The starting design was a 124-residue nanobody, modelled with its CDR2 against a helical face of a bacterial RNA-binding S4 domain-containing protein and its CDR3 beside one of that target's strands.

Target sequence: MQEINIHTEYIKLDQLLKWANIADSGAFAKLIIQNGDVKVNGEVVLSRGKKIYKGDIIEVNGVGSFKVV

Starting nanobody: EVQLVESGGGLVQPGGSLRLSCAASGFPDIASVIIGWVRRAPGKGEELVARVWFKYQETSYADSVKGRFTISADISKNTAYLQMNSLRVEDTAVYYCARARVSGGGGPLVFDYWGQGTLVTVSS

In silico complex, binder last:
């Protein structure tokens, strides 16, 4: 499983998708999230502002899964 | 069996144009696939030139090609294209299409399926 380092206590889900090079803009990150293509710890999340902490596991449909560290 | 097959490479003069094709087969859900064009030039490492997410038609480009290259995806044909305009000698490389996967923050994309490559030579 791929790991993505964050340099803060948490990161918002839309910013995480930008940090991971999945989305180039906040608007695109929001679209992916609101289409239901993102799971956090096994559950679909529709909120772009969801706080993601170290240890959380993110799955993006068709792209892969990664653990935040 | 997943396959990516490139075509459209060749010899072209500076200022010319080429269109590369990447035919994808064997993916269960092509809409969810992100295809990248990666080039490898003599004496240089790999450079991700452009990528497209089929479902969203979302694209991004390396600064070196922005404004000159256009990536696109045709879901009905399971094919990604790279339109290369205003070609320069430094664009000479073998161009690979590859399926992109998530990478660590600030690192290069990871690719798990690769085509065979198509040579583009830009020369007077």
């Amino acid at each position: 499983m791929q790991e993505i380092n964050i340099h803060t206590e948490y990161i918002k889900l839309d910013q995480l998708l930008k940090w991971a090079n999945i989305a180039d803009s906040g608007a695109f990150a929001k679209l992916i999230i609101q289409n239901g293509d993102v799971k956090v710890n096994g559950e679909v999340v529709l909120s772009r502002g969801k706080k993601i902490y170290k240890g959380d596991i993110i799955e993006v449909n068709g792209v892969g899964s990664f653990k935040v560290v | 069996e997943v396959q990516l097959v490139e075509s459209g490479g060749g010899l072209v003069q500076p200022g010319g144009s080429l269109r590369l094709s990447c035919a994808a087969s064997g993916f269960p859900d092509i809409a969810s696939v992100i295809i990248g064009w990666v080039r490898r030039a003599p004496g240089k490492g790999e450079e991700l030139v452009a990528r497209v997410w089929f479902k969203y038609q979302e694209t991004s480009y390396a600064d070196s090609v922005k404004g000159r290259f256009t990536i696109s995806a045709d879901i009905s044909k399971n094919t990604a294209y790279l339109q290369m305009n205003s070609l320069r000698v430094e664009d000479t490389a073998v161009y690979y299409c590859a399926r992109a996967r998530v990478s660590g923050g600030g690192g290069p994309l990871v690719f798990d399926y690769w085509g065979q490559g198509t040579l583009v030579t830009v020369s007077s």

Residues are numbered sequentially along each chain, not by an antibody scheme. In CDR2, W53, Y56 and E58 gathered around target F28, K55 formed a salt bridge with target D37, and R51 hydrogen-bonded to the backbone of target N21. In CDR3, R101 held target V63, while V102 rested against target I22 and F66. CDR1 added S32 and I34, touching target N61 and V63 respectively. All structures and effects on binding here are a prediction model's presumably reasonable guesses, not measurements.

Per the run, S32Y+E58M appeared neutral for predicted binding, so the starting design remained the current lead. The mutations put a ring in place of the serine by target N61 and removed a charge by target F28. The mutant could not be placed reliably, leaving its contacts unknown.

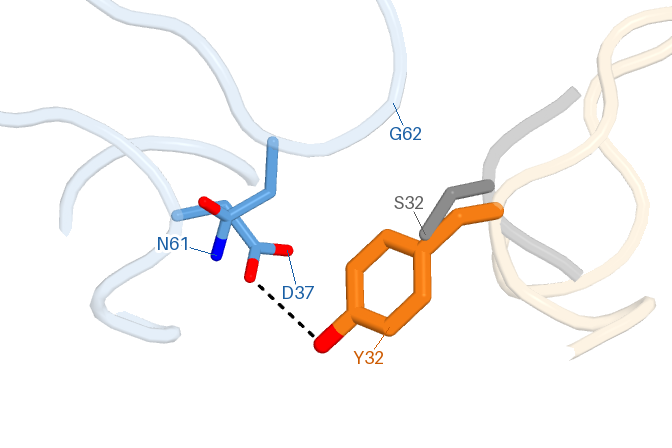
S32Y near target D37, N61 and G62, with the old side chain gray, the new one orange and target residues blue. Each close-up shows one of several predicted models, with close polar atoms joined by dashes; the text counts only contacts that most of the models share.

Our model estimated that K55G+E58A diminished binding. No dependable pose emerged, but glycine cannot form the salt bridge to target D37, and alanine offers target F28 less surface. Either loss may have mattered.

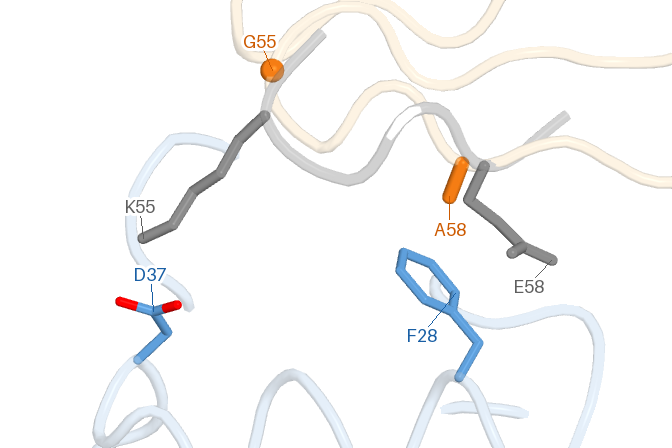
K55G+E58A with target F28 and D37.

Introducing I34F+E58D decreased predicted affinity. The new arrangement was uncertain, although phenylalanine might have crowded target V63, and the shorter aspartate might have reached target F28 poorly.

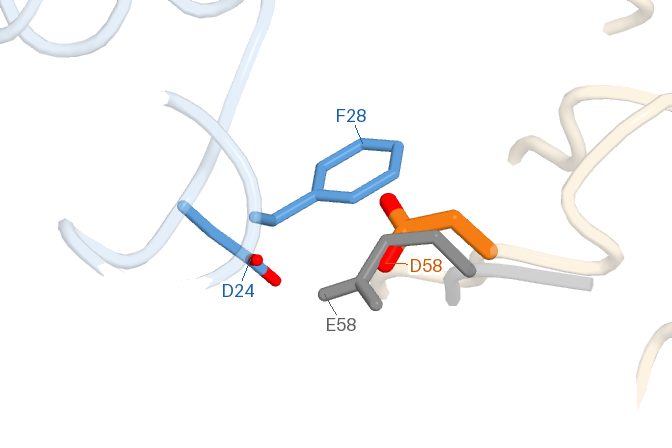
E58D with target D24 and F28.

In a word, the prediction for R101S+G106K was neutral, and the current lead stayed. Serine kept arginine's hydrogen bond to the backbone of target V63 while giving up its packing there. Position 106 only grazed the target, before and after.

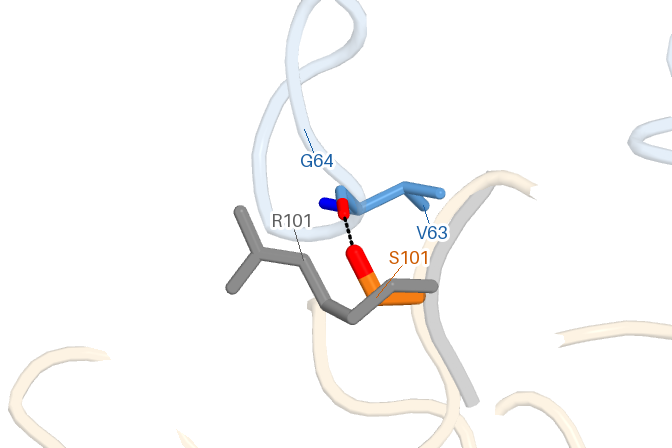
R101S with target V63 and G64.

Per the run, S32Y+S103G+V110T appeared to boost predicted binding greatly, and this mutant became the current lead. Y32 kept the contact with target N61 and added a hydrogen bond to target D37. G103 hardly touched the target and T110 made no steady contact, yet CDR3 engaged more closely. V102 gained a backbone-to-backbone hydrogen bond with target V63 and packing against target G64, and the G104 backbone bonded to target Q2. Meanwhile, Y56 lost its bond to target N35. Glycine's flexibility may have let the loop settle along the strand, but no single mutation could be credited.

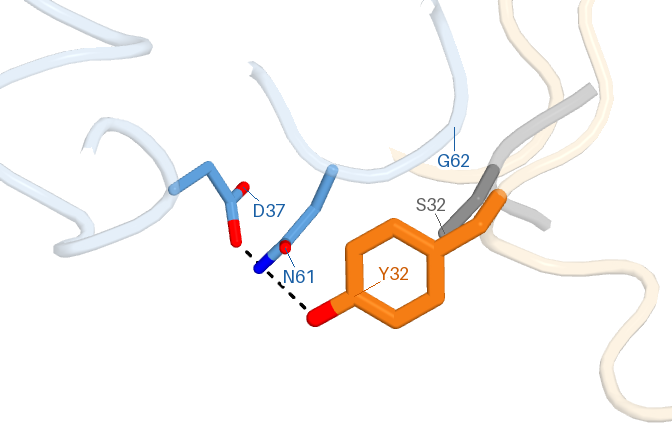
S32Y with target D37, N61 and G62.

Our model estimated that Y56L+G104A sharply diminished binding. Y56 had lain across target F28, L31, I32 and N35 while hydrogen-bonding to target D37, and leucine lacks both its ring and its hydroxyl. Alanine may also have restricted the loop near target Q2, though there was no trustworthy structure to check.

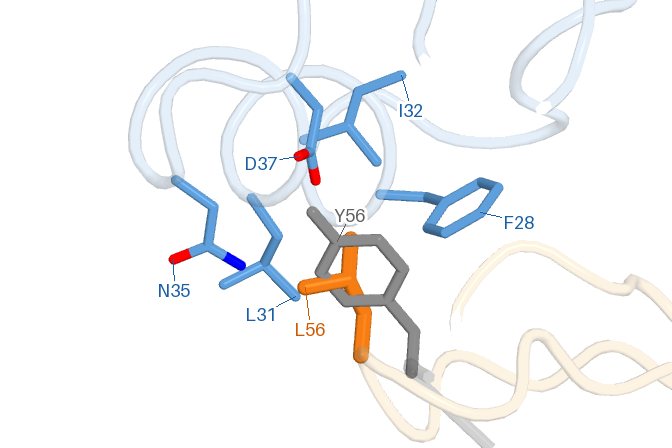
Y56L with target F28, L31, I32, N35 and D37.

Introducing Y32N+Y56F+L109N greatly decreased predicted affinity and left the pose unresolved. Both tyrosines had hydrogen-bonded to target D37, so removing their hydroxyls together was a plausible cause. L109 had only brushed target N21.

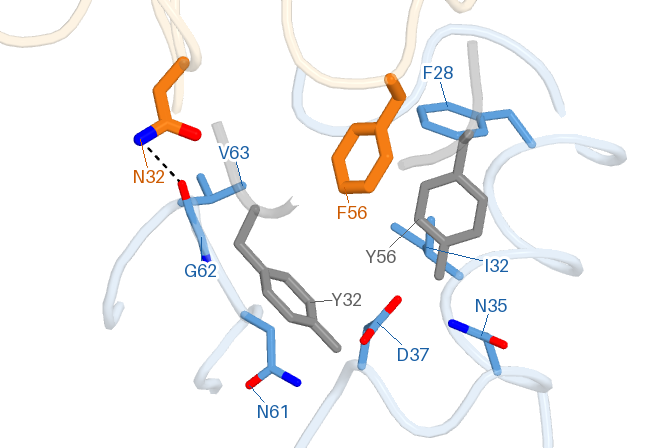
Y32N+Y56F with target F28, I32, N35, D37 and N61.

Summed up briefly, the prediction for W53F+K55R was much worse. W53 had touched target F28, I32 and V63, and K55 had paired with target D37. Aromatic character and positive charge were both preserved, so altered shape may have been responsible, but the mutant's placement was too uncertain to tell.

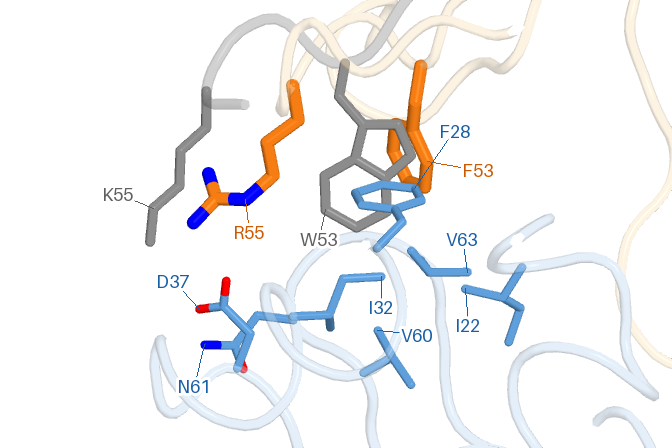
W53F+K55R with target F28, I32, D37 and V63.

Per the run, V102P+G103D appeared to compromise predicted binding severely, with no clear pose. V102 had nestled among target I22, V63, G64 and F66. Proline lacks a backbone NH and could have broken the pairing with target V63, while aspartate added charge and reduced flexibility next door.

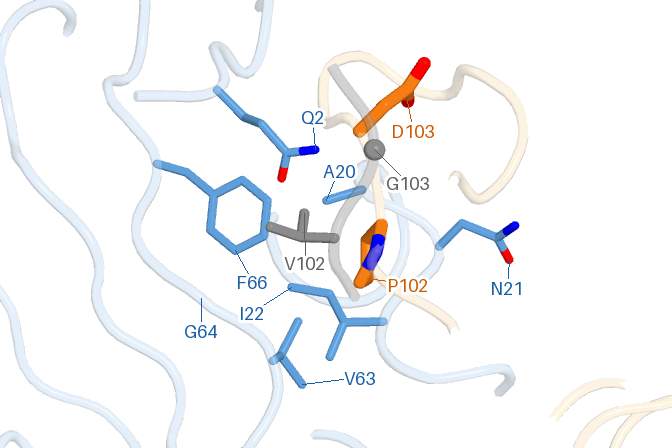
V102P+G103D with target Q2, I22, V63, G64 and F66.

Our model estimated that W53F+G104S boosted binding, and both mutations entered the current lead. S104 retained the backbone bond to target Q2 and added hydrogen bonds to that residue and to the backbone of target E3. The smaller F53 kept only target F28, while Y32 gained packing against target D37. Serine's new bonds plausibly outweighed the reduced ring contact. Phenylalanine was evidently acceptable here, suggesting that the earlier W53F+K55R loss involved arginine or that particular combination.

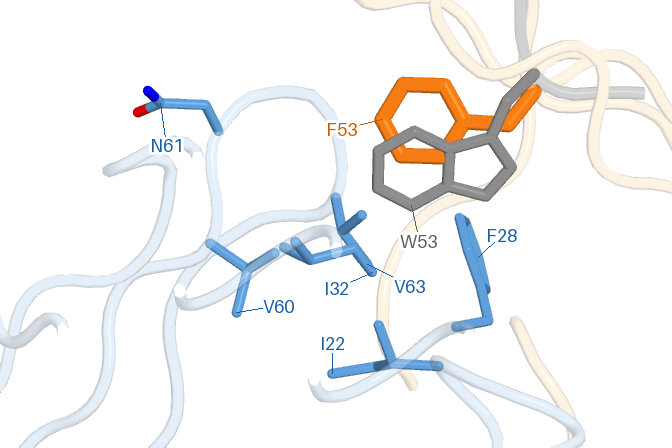
W53F with target I22, F28, I32 and V63.

Introducing F53L+E58D+G106A lowered predicted affinity steeply. F53 and E58 had both leaned on target F28, so shrinking them may have uncovered it, and aspartate preserved an unfavorable negative charge near target D24. G106 had made only glancing contacts. Without a reliable pose, these effects could not be separated.

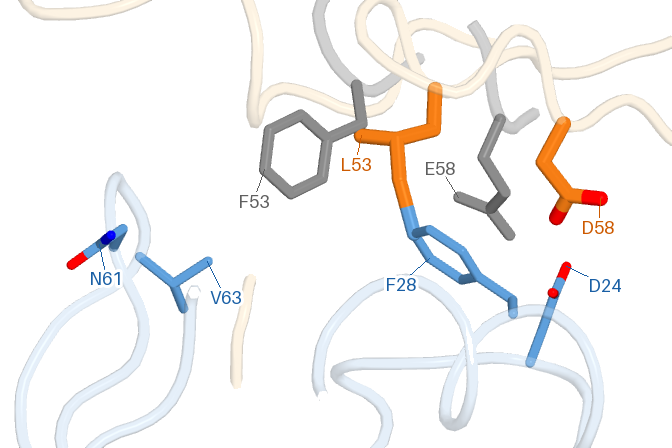
F53L+E58D with target D24, F28, N61 and V63.

In short, Y56S+E58D was predicted to be far worse, and its geometry was unsettled. Serine has a hydroxyl, but it probably could neither reach target D37 nor cover the helix as tyrosine had. Aspartate again shortened position 58 without removing its charge.

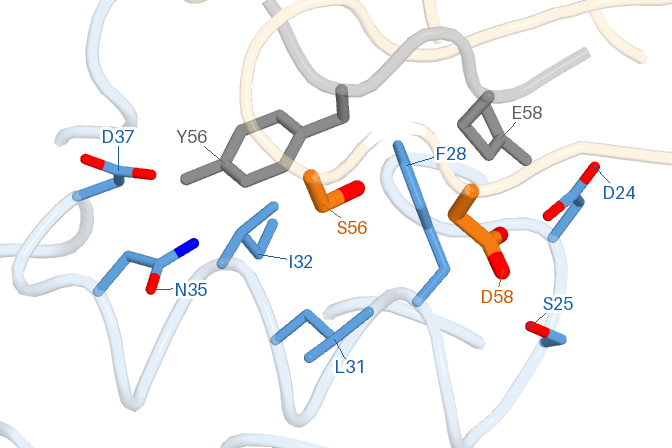
Y56S+E58D with target D24, F28, L31, I32, N35 and D37.

Per the run, V102L+G103V appeared to weaken predicted binding drastically. No convincing complex emerged. Leucine may have fitted poorly in valine's place by target I22 and F66, or a branched residue at 103 may have disturbed the neighboring backbone pairing with target V63.

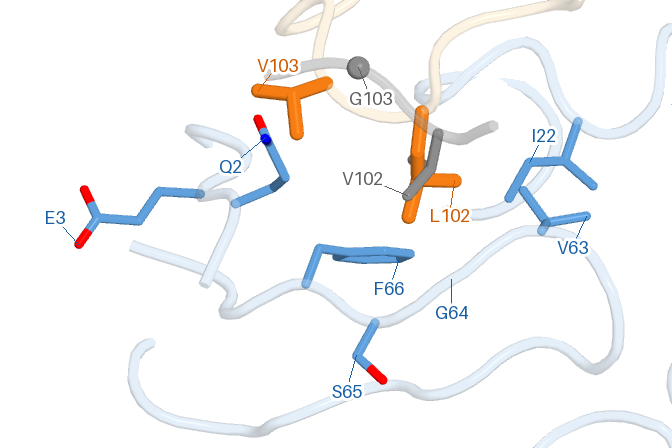
V102L+G103V with target Q2, I22, V63, G64 and F66.

Our model estimated that R101V+L109T strongly diminished binding. V101 lost arginine's hold on target V63, whereas T109 still just skimmed target N21. V102 also lost its backbone bond to target V63, and Y32 let go of target D37. New CDR3 backbone bonds to target Q2, W19 and A20 apparently did not compensate.

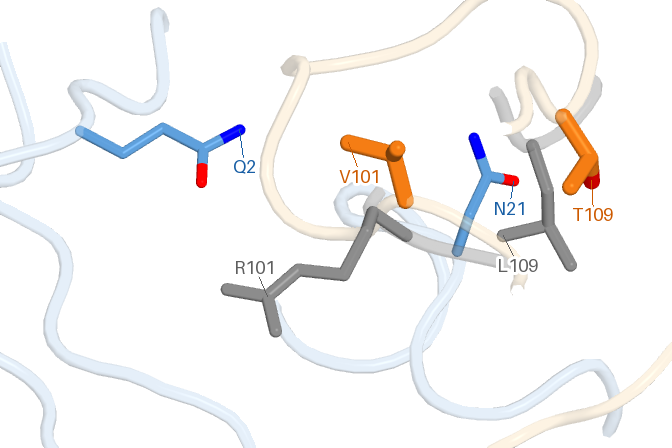
R101V+L109T with target Q2 and N21, the old binder laid onto the new pose.

Introducing E58A+R101T+P108G greatly reduced predicted affinity. Locally, much survived: A58 still touched target F28, T101 still bonded to the backbone of target V63, and position 108 stayed peripheral. However, V102 lost its bond to target V63 and its packing on target G64, and S104 lost its bond to target E3. As in the previous mutant, CDR3 seemed to have shifted, and gains such as a G105 backbone bond to target N5 did not make up for it.

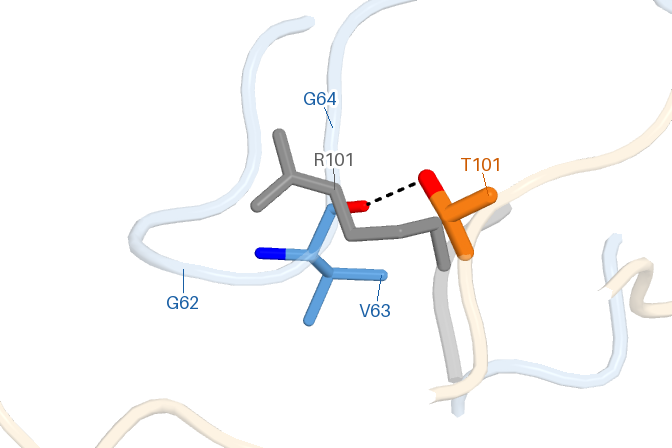
R101T with target G62, V63 and G64.

In a word, the prediction for Y32S+E58M was better, making this mutant the current lead. Methionine removed the like charge beside target D24 and packed against target A23, D24 and F28. The restored S32 traded tyrosine's bond to target D37 for one to target N61. F53 moved from target F28 to target I32 and V63, and I34 regained target V63. Relieving repulsion while adding packing was a plausible benefit, though context probably mattered, since E58M had been neutral alongside S32Y.

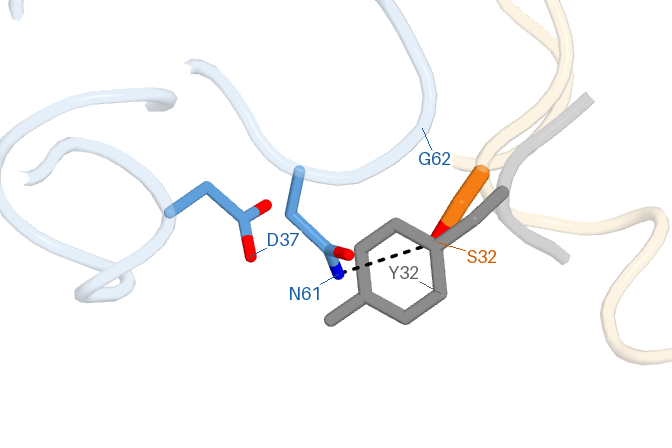
Y32S with target D37, N61 and G62.

Per the run, Y56F+V102W appeared to compromise predicted binding heavily. Phenylalanine lacked the hydroxyl that had bonded to target N35 and D37, and tryptophan was probably too bulky for valine's site. The pose was uncertain, so neither explanation could be confirmed.

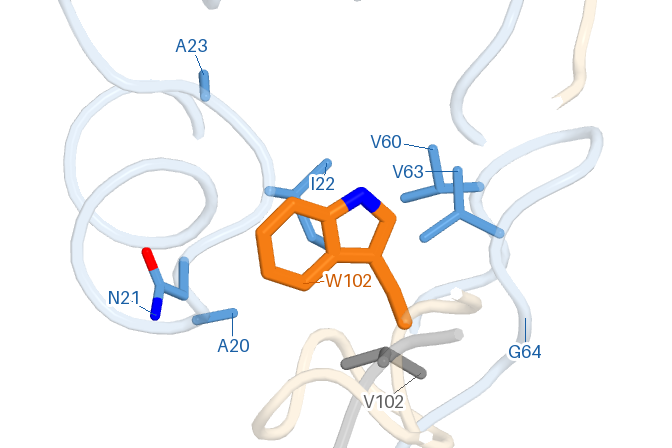
V102W with target I22, V63 and G64, the mutant laid onto the earlier design's pose.

The best design overall carried W53F+E58M+S103G+G104S+V110T, with position 32 back at serine. It was predicted to bind far better than the start, with moderate confidence in the modelled interface.

Final nanobody: EVQLVESGGGLVQPGGSLRLSCAASGFPDIASVIIGWVRRAPGKGEELVARVFFKYQMTSYADSVKGRFTISADISKNTAYLQMNSLRVEDTAVYYCARARVGSGGGPLTFDYWGQGTLVTVSS

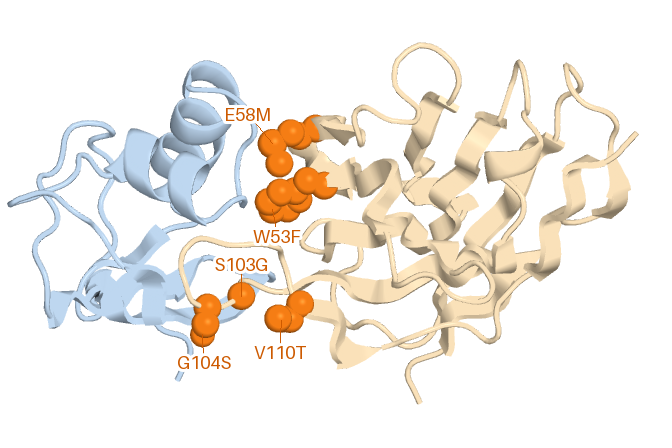
The whole final complex, with the target pale blue, the binder pale orange and side chains that differ from the start as orange spheres.

For this target, the predictions favored a binder with two anchors. On the helical face, CDR2 did best with tyrosine at 56, whose ring covered the helix while its hydroxyl reached target N35 and D37. Around it were lysine at 55 to pair with target D37, an aromatic ring at 53, and a long, uncharged methionine at 58 beside target D24 and F28. Along the strands, CDR3 did best with arginine at 101, a compact valine at 102 paired with the backbone of target V63, a flexible glycine at 103, and serine at 104 bonding to target Q2 and E3. Serine sufficed at 32 and was tolerated at 101 in the starting background.

The predictions disfavored mutants that replaced binder Y56 or K55, shortened 58 to aspartate or alanine, put valine or threonine at 101, or placed proline or a larger side chain at 102. Because every mutant combined mutations, these preferences are inferences from combinations, not isolated effects.